Scientist: The target is a SnoaL-like protein from Geodermatophilaceae: MTDARTLAERLFEVIDSHRWADVTTVLHLDAEMSSPFGDRLSIAAWLDVNRSFAAACPDGSHTITDVVDAGVRFAIEGIWTGTHTDPMAGPAGVVPPTGRSVVLPFCGIATRRDERILRDRLPRPADDARPARNAARAGSRPVTSTPPPTRSSR

The starting minibinder is: MLKEELKELKEELKEVLEEIEEYISPIEMQVMAAYLNIPSYGVVYNILQEDDDDLSDEELEKKIKKVKKDIKKLKKYLKKLKEEAEE

This is the structural model for those sequences.
Amino acid sequence: MTDARTLAERLFEVIDSHRWADVTTVLHLDAEMSSPFGDRLSIAAWLDVNRSFAAACPDGSHTITDVVDAGVRFAIEGIWTGTHTDPMAGPAGVVPPTGRSVVLPFCGIATRRDERILRDRLPRPADDARPARNAARAGSRPVTSTPPPTRSSR
Amino acid sequence: MLKEELKELKEELKEVLEEIEEYISPIEMQVMAAYLNIPSYGVVYNILQEDDDDLSDEELEKKIKKVKKDIKKLKKYLKKLKEEAEE
């Protein structure tokens, strides 16, 4: 049985290498995925989000910093980094390139089935909810549904 | 009169956005807007680039109201960013 870290590494390798068609080797065909911009996304919609980040930051890369493996369910913590060299387009408008470094810590909870990821959940705050993380002084907001705290406790 | 008011509001919006950019990058702000009740960087950028010369008085009034709300939300967020940086 493939462990949680290996599944996450496979997914991020596919995403970071921009091999979009290979994502179903890691994701179950019925997968429902999450992004900072939405929950319960089809694979196609989720790939659109990932392509938008990859287009804006072609050198984008996921680094896993921790794994909590509970069998069918597992949690992955990590950091996405990139350089904003190209426009980022999407339904919320276009962000012109800035040349700046981007650092986005992330955390997600996944469900596996048949050696593939069936579901990815990112907690999403209520309006005005207190952000959860980054007391460890990570530089930026994660690519997750949990906003970084106002980093008042750094 | 409405056009001049909107012009002044867009200058204020631009200044607030520039101050926020001292703390976080535009892509990071784009992500934060998905979690917080603030306009995204792209929404604000589009507002600042739009030509308002052909808007009716009704359209101008609606846009002025929206921009005022966006400024209020962003100033609240900027205050939190400044507080975090001081700690």
């Amino acid at each position: 049985m493939t462990d949680a870290r290996t599944l996450a590494e496979r997914l991020f390798e596919v995403i970071d290498s921009h091999r979009w068609a290979d994502v179903t080797t890691v994701l179950h065909l019925d997968a429902e995925m999450s992004s900072p911009f939405g929950d319960r996304l089809s694979i196609a919609a989720w790939l659109d989000v990932n392509r938008s980040f990859a287009a804006a930051c072609p050198d984008g890369s996921h680094t896993i910093t921790d794994v909590v493996d509970a069998g069918v369910r597992f949690a992955i913590e990590g950091i996405w980094t990139g350089t904003h060299t190209d426009p980022m387009a999407g339904p919320a408008g276009v962000v012109p390139p800035t040349g700046r470094s981007v650092v986005l810590p992330f955390c997600g909870i996944a469900t596996r089935r048949d050696e593939r990821i069936l579901r990815d959940r990112l907690p999403r705050p209520a309006d005005d909810a207190r952000p959860a993380r980054n007391a460890a002084r990570a530089g930026s907001r994660p690519v997750t549904s949990t906003p970084p705290p106002t980093r008042s406790s750094r | 009169m409405l056009k001049e008011e909107l012009k002044e509001l867009k200058e204020e919006l631009k200044e607030v956005l520039e101050e926020i950019e001292e703390y976080i990058s535009p892509i990071e702000m784009q992500v934060m807007a998905a979690y917080l009740n603030i306009p995204s960087y792209g929404v604000v950028y589009n507002i600042l680039q739009e030509d308002d010369d052909d808007l009716s008085d009704e359209e101008l009034e609606k846009k002025i109201k929206k921009v005022k709300k966006d400024i209020k939300k962003l100033k609240k967020y900027l205050k939190k960013l400044k507080e975090e940086a001081e700690e």

Colleague: All structures and binding effects here are model predictions, not experimental findings.

Scientist: Is the binder mutant S25D/E84L better, worse or a tie?

Colleague: Better, by prediction, so it becomes the template. The binder's loop residue S25 rests against target R100, whereas D25 hydrogen-bonds to target H84 and T98 and contacts V102. Binder position 84 goes from grazing the target to no lasting contact. The carboxylate likely explains the gain, though it isn't tested alone.

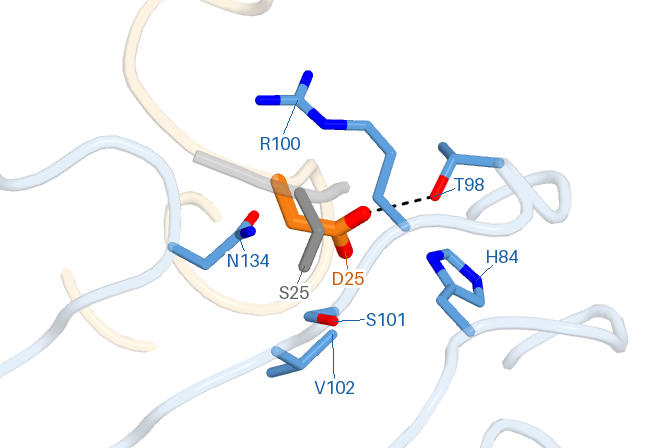
S25D near target H84, T98, R100 and V102, with the old side chain gray, the new one orange and target residues blue. Only one of the repeated predictions is pictured each time, with dashes for its possible hydrogen bonds; a bond that most other predictions lack is treated as absent in the text.

Scientist: How does E21M/Y35M compare with that template?

Colleague: It is predicted to bind better, and both mutations carry forward. Position 21, in the first helix, keeps its backbone hydrogen bond to target R100. In the second helix, Y35 lies against target P36, R124 and P125, while M35 only skims that area. These contacts don't explain the improvement.

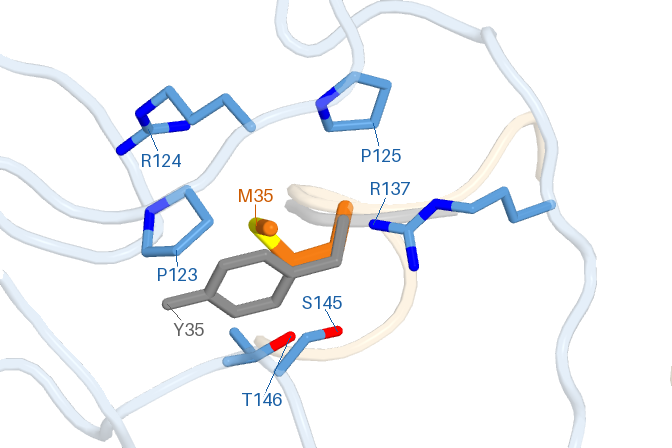
Y35M near target P123, R124 and P125, with the old binder overlaid on the new pose.

Scientist: True or false: Q30K/L84F strengthens binding.

Colleague: False; predicted binding is far weaker. The binder docks differently. Position 30 moves from brushing target F37 to contacting L104, and F84, in the fourth helix, lands on target P91, A92 and G93. New contacts need not mean a better fit.

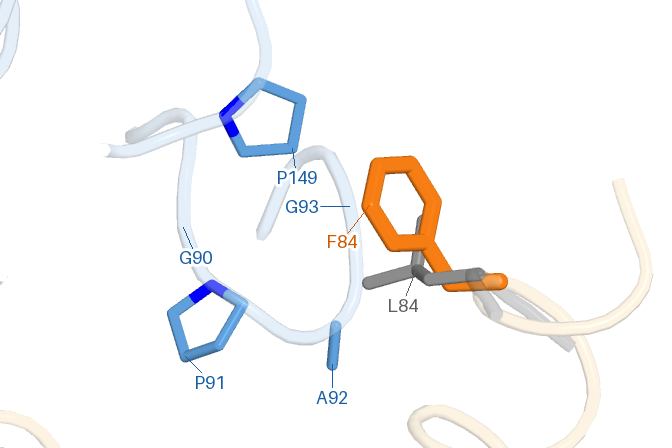
L84F near target P91, A92 and G93, with the old binder overlaid on the new pose.

Scientist: True or false: with D25E/I38V, the binder no longer matches the template.

Colleague: True, it is expected to bind far less well, with no reliable pose. Loop residue I38 has no stable contact to lose, so I suspect glutamate is too long to reproduce D25's hydrogen bonds, despite the same charge.

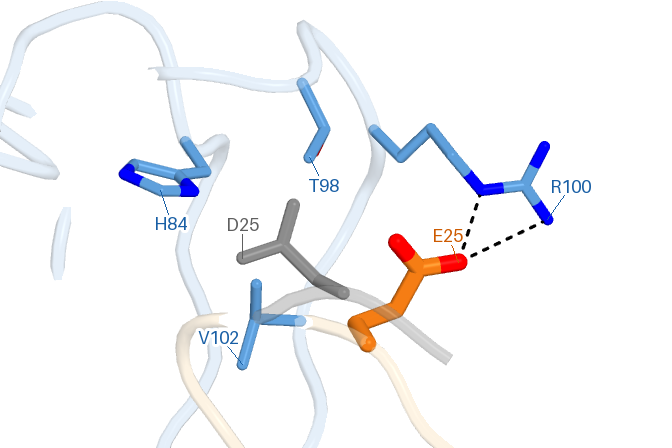
D25E near target H84, T98, R100 and V102.

Scientist: True or false: D25S/N37P makes a weaker binder.

Colleague: True, it is modelled as weaker. Serine returns to target R100, giving up the bonds to H84 and T98, and binder P26 leaves target V95. That supports aspartate's importance, although the loop proline, which only grazes target R130, may contribute.

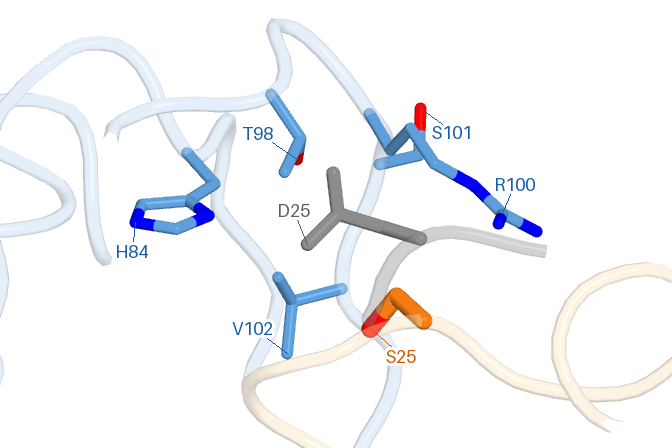
D25S near target H84, T98, R100 and V102.

Scientist: How would you rate V31I/K73L?

Colleague: Harmful, the predictions suggest. V31, in the second helix, sits against target P36, F53 and L104. Isoleucine adds F37, but binder I27 loses target F53 and V102, and binder E28 loses its hydrogen bond to the target's V103 backbone. Position 73 makes no lasting contact either way, so extra bulk at 31 may be displacing the helix.

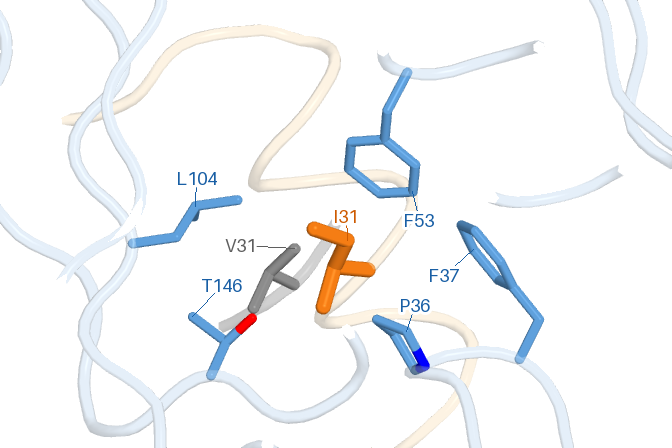
V31I near target P36, F37, F53 and L104.

Scientist: Better, worse or a tie for I38P/Y41L?

Colleague: Far worse, as modelled. Y41, in the third helix, leans on target V95, which leucine hardly reaches. Binder A34 loses target F37, and binder I24 loses its backbone bond to R100. Position 38 stays clear of the target, but proline could reshape its loop, so either mutation may be responsible.

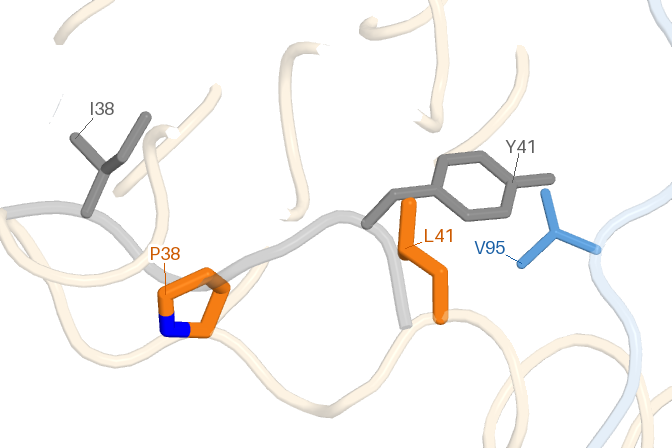
Y41L and I38P, with target V95.

Scientist: How does V31I/M35R compare with the template?

Colleague: It is predicted to bind far worse. I31 keeps valine's partners and R35 merely brushes target A126, but binder E28 again loses its bond to target V103, along with its L104 contact. Both V31I mutants break that bond, which casts suspicion on isoleucine.

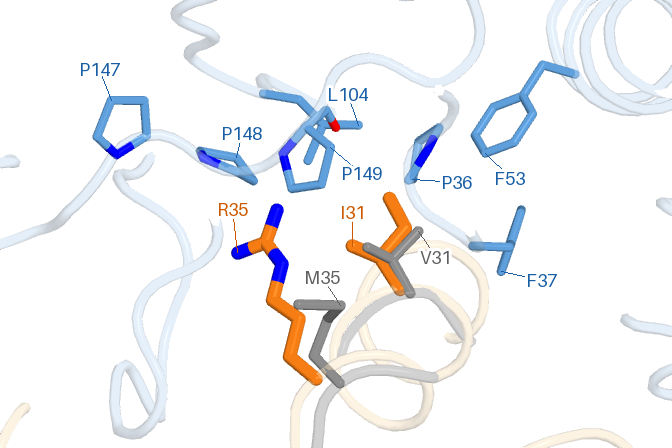
M35R and V31I near target P36, F37, F53 and L104, with the old binder overlaid on the new pose.

Scientist: True or false: Y23F/K73R strengthens binding.

Colleague: False; computed binding is essentially unchanged, and the template stays. Either ring at 23, in the first helix, just skims target R100, and neither basic residue at 73 engages the target. These conservative changes appear peripheral.

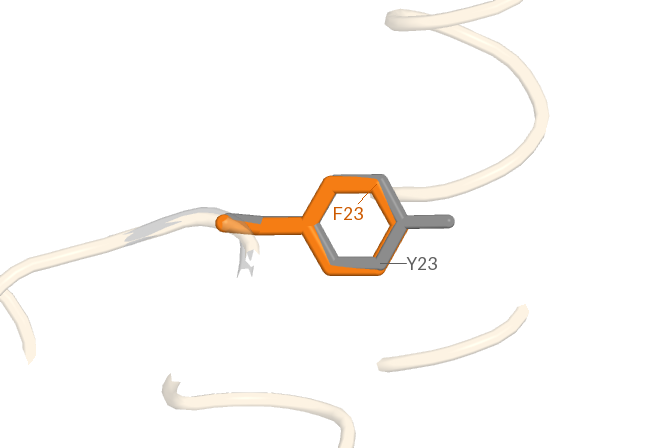
Y23F, with the old binder overlaid on the new pose and no target residue close enough to draw.

Scientist: True or false: I27H/N37Y/G42L no longer binds as well as the template.

Colleague: True, predicted binding is far poorer, without a dependable pose. I27, in the second helix, nestles among target F53, H84, M88 and V102, a largely hydrophobic site that probably suits polar histidine badly. Binder N37 and G42 have little contact to lose, but their bulkier replacements could also interfere.

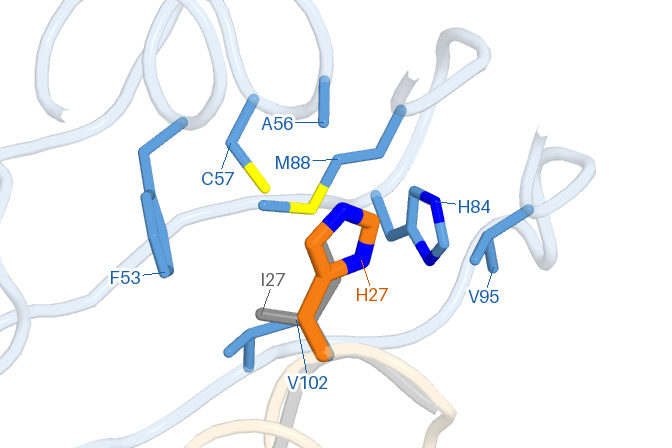
I27H near target F53, H84, M88 and V102, with the mutant overlaid on the earlier pose.

Scientist: True or false: Q30L/G42D/L84E makes a weaker binder.

Colleague: False, it is predicted to be stronger and becomes the template. Q30 only brushes target F37, whereas L30 fits against nonpolar F37, M88 and P91. In the third helix, G42 hardly reaches target A92, while D42 lies along that loop and hydrogen-bonds to the A92 and G93 backbone, a natural role for a carboxylate. The restored E84 has no lasting contact. Positions 30 and 42 are both plausible contributors.

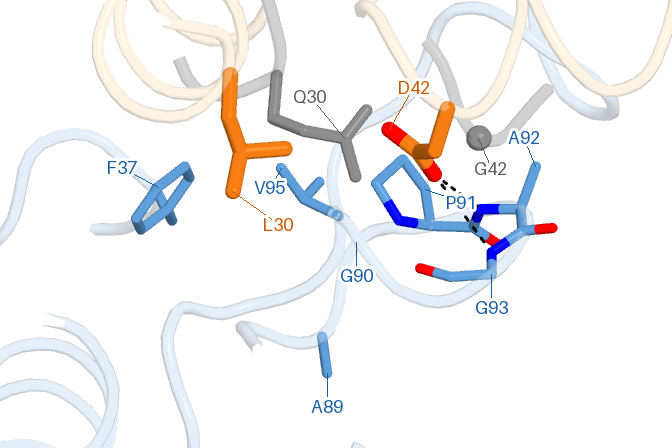
G42D and Q30L near target F37, P91, A92 and G93.

Scientist: How would you rate D25L/I27A?

Colleague: Very harmful, by prediction; no credible pose emerges. Leucine cannot make D25's side-chain hydrogen bonds, and alanine probably underfills I27's site. Either loss might suffice.

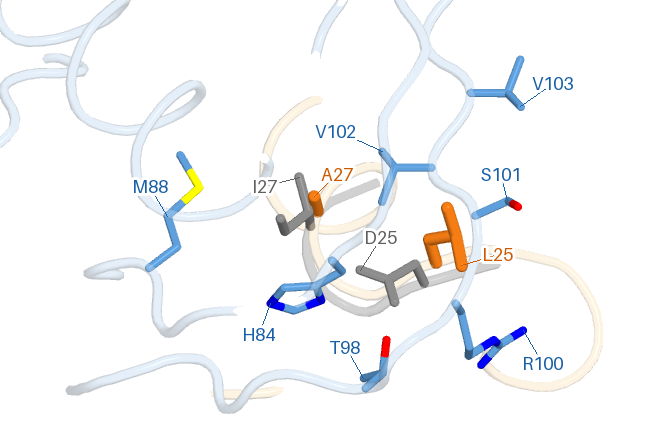
D25L and I27A near target H84, M88, T98 and V102, with the mutant overlaid on the earlier pose.

Scientist: Is M21L/V31L better, worse or a tie?

Colleague: Far worse, as computed. L21 retains the backbone bond to target R100. L31 adds target F37, but binder I27 loses V102 and binder E28 loses its bond to V103. As with isoleucine, I infer crowding.

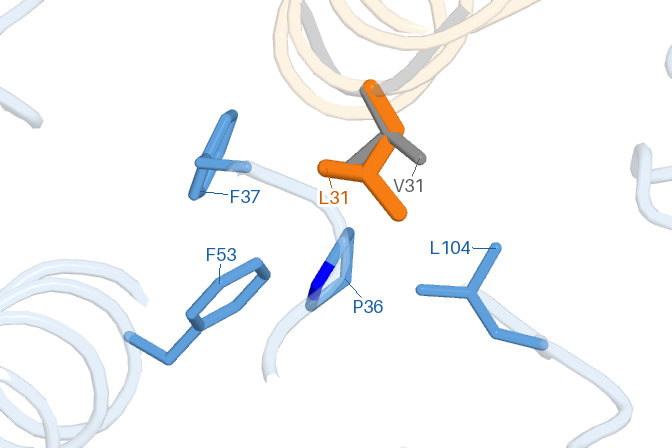
V31L near target P36, F37, F53 and L104, with the old binder overlaid on the new pose.

Scientist: How does D25Y/E28Q compare with the template?

Colleague: It is expected to bind far worse, and its placement is uncertain. Tyrosine is probably too large to replace D25 beside target H84 and T98. Glutamine removes the charge with which E28 meets the target's V103 backbone, but the effects can't be separated.

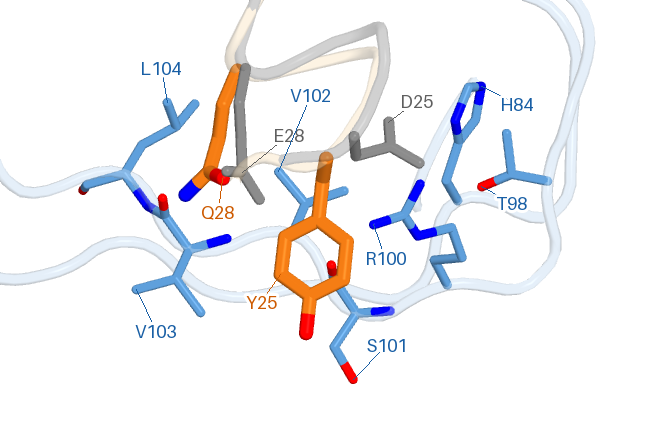
D25Y and E28Q near target H84, T98 and V103, with the mutant overlaid on the earlier pose.

Scientist: True or false: D25V/Y41F strengthens binding.

Colleague: False; modelled binding is much weaker. Valine rests on target R100 without aspartate's hydrogen bonds, and F41 lacks tyrosine's contact, now with target P96. The backbone bonds from binder M21 and I24 to R100 also disappear, suggesting the whole loop slips.

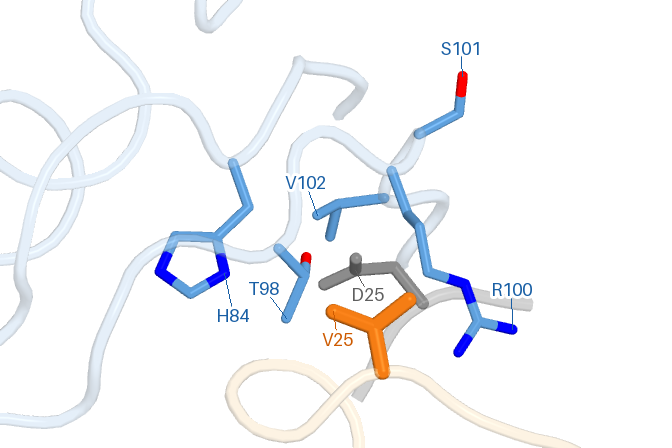
D25V near target H84, T98, R100 and V102.

Scientist: True or false: with P26S/K69P, the binder no longer matches the template.

Colleague: True, it is predicted to bind far less well, in a different pose. P26 starts the second helix against target V95 and T98, while serine only grazes target P125. Position 69 stays off the target, but proline there could disrupt the fourth helix.

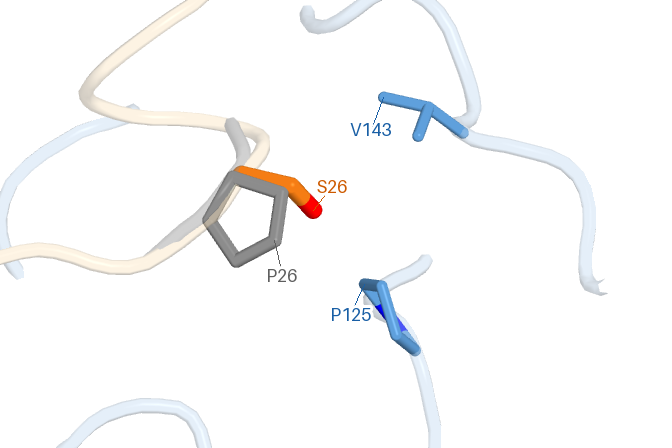
P26S near target P125 and V143, with the old binder overlaid on the new pose.

Scientist: Which design is best overall?

Colleague: The one carrying E21M/S25D/Q30L/Y35M/G42D, predicted to bind far better than the start, with a confidently modelled interface: MLKEELKELKEELKEVLEEIMEYIDPIEMLVMAAMLNIPSYDVVYNILQEDDDDLSDEELEKKIKKVKKDIKKLKKYLKKLKEEAEE

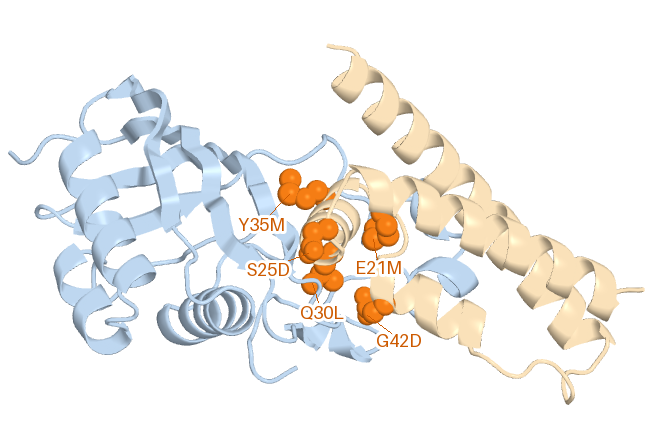
The final complex, with the target pale blue, the binder pale orange and side chains differing from the start as orange spheres.

Scientist: What does this target want from a binder?

Colleague: The predictions favor a snug hydrophobic face on the second helix: P26 against target V95 and T98, I27 against F53 and M88, L30 against F37, and a compact V31 against P36 and L104. Around it they favor acidic hydrogen-bonding groups: D25 to target H84 and T98, E28 to the V103 backbone, and D42 to the A92 and G93 backbone. Y41 adds contact with target P96, and the binder's backbone at 21 and 24 holds R100.

They argue against replacing aspartate at 25, enlarging 31, making 27 small or polar, and introducing prolines at 37, 38 or 69. Since mutations always come in combination, each preference remains an inference.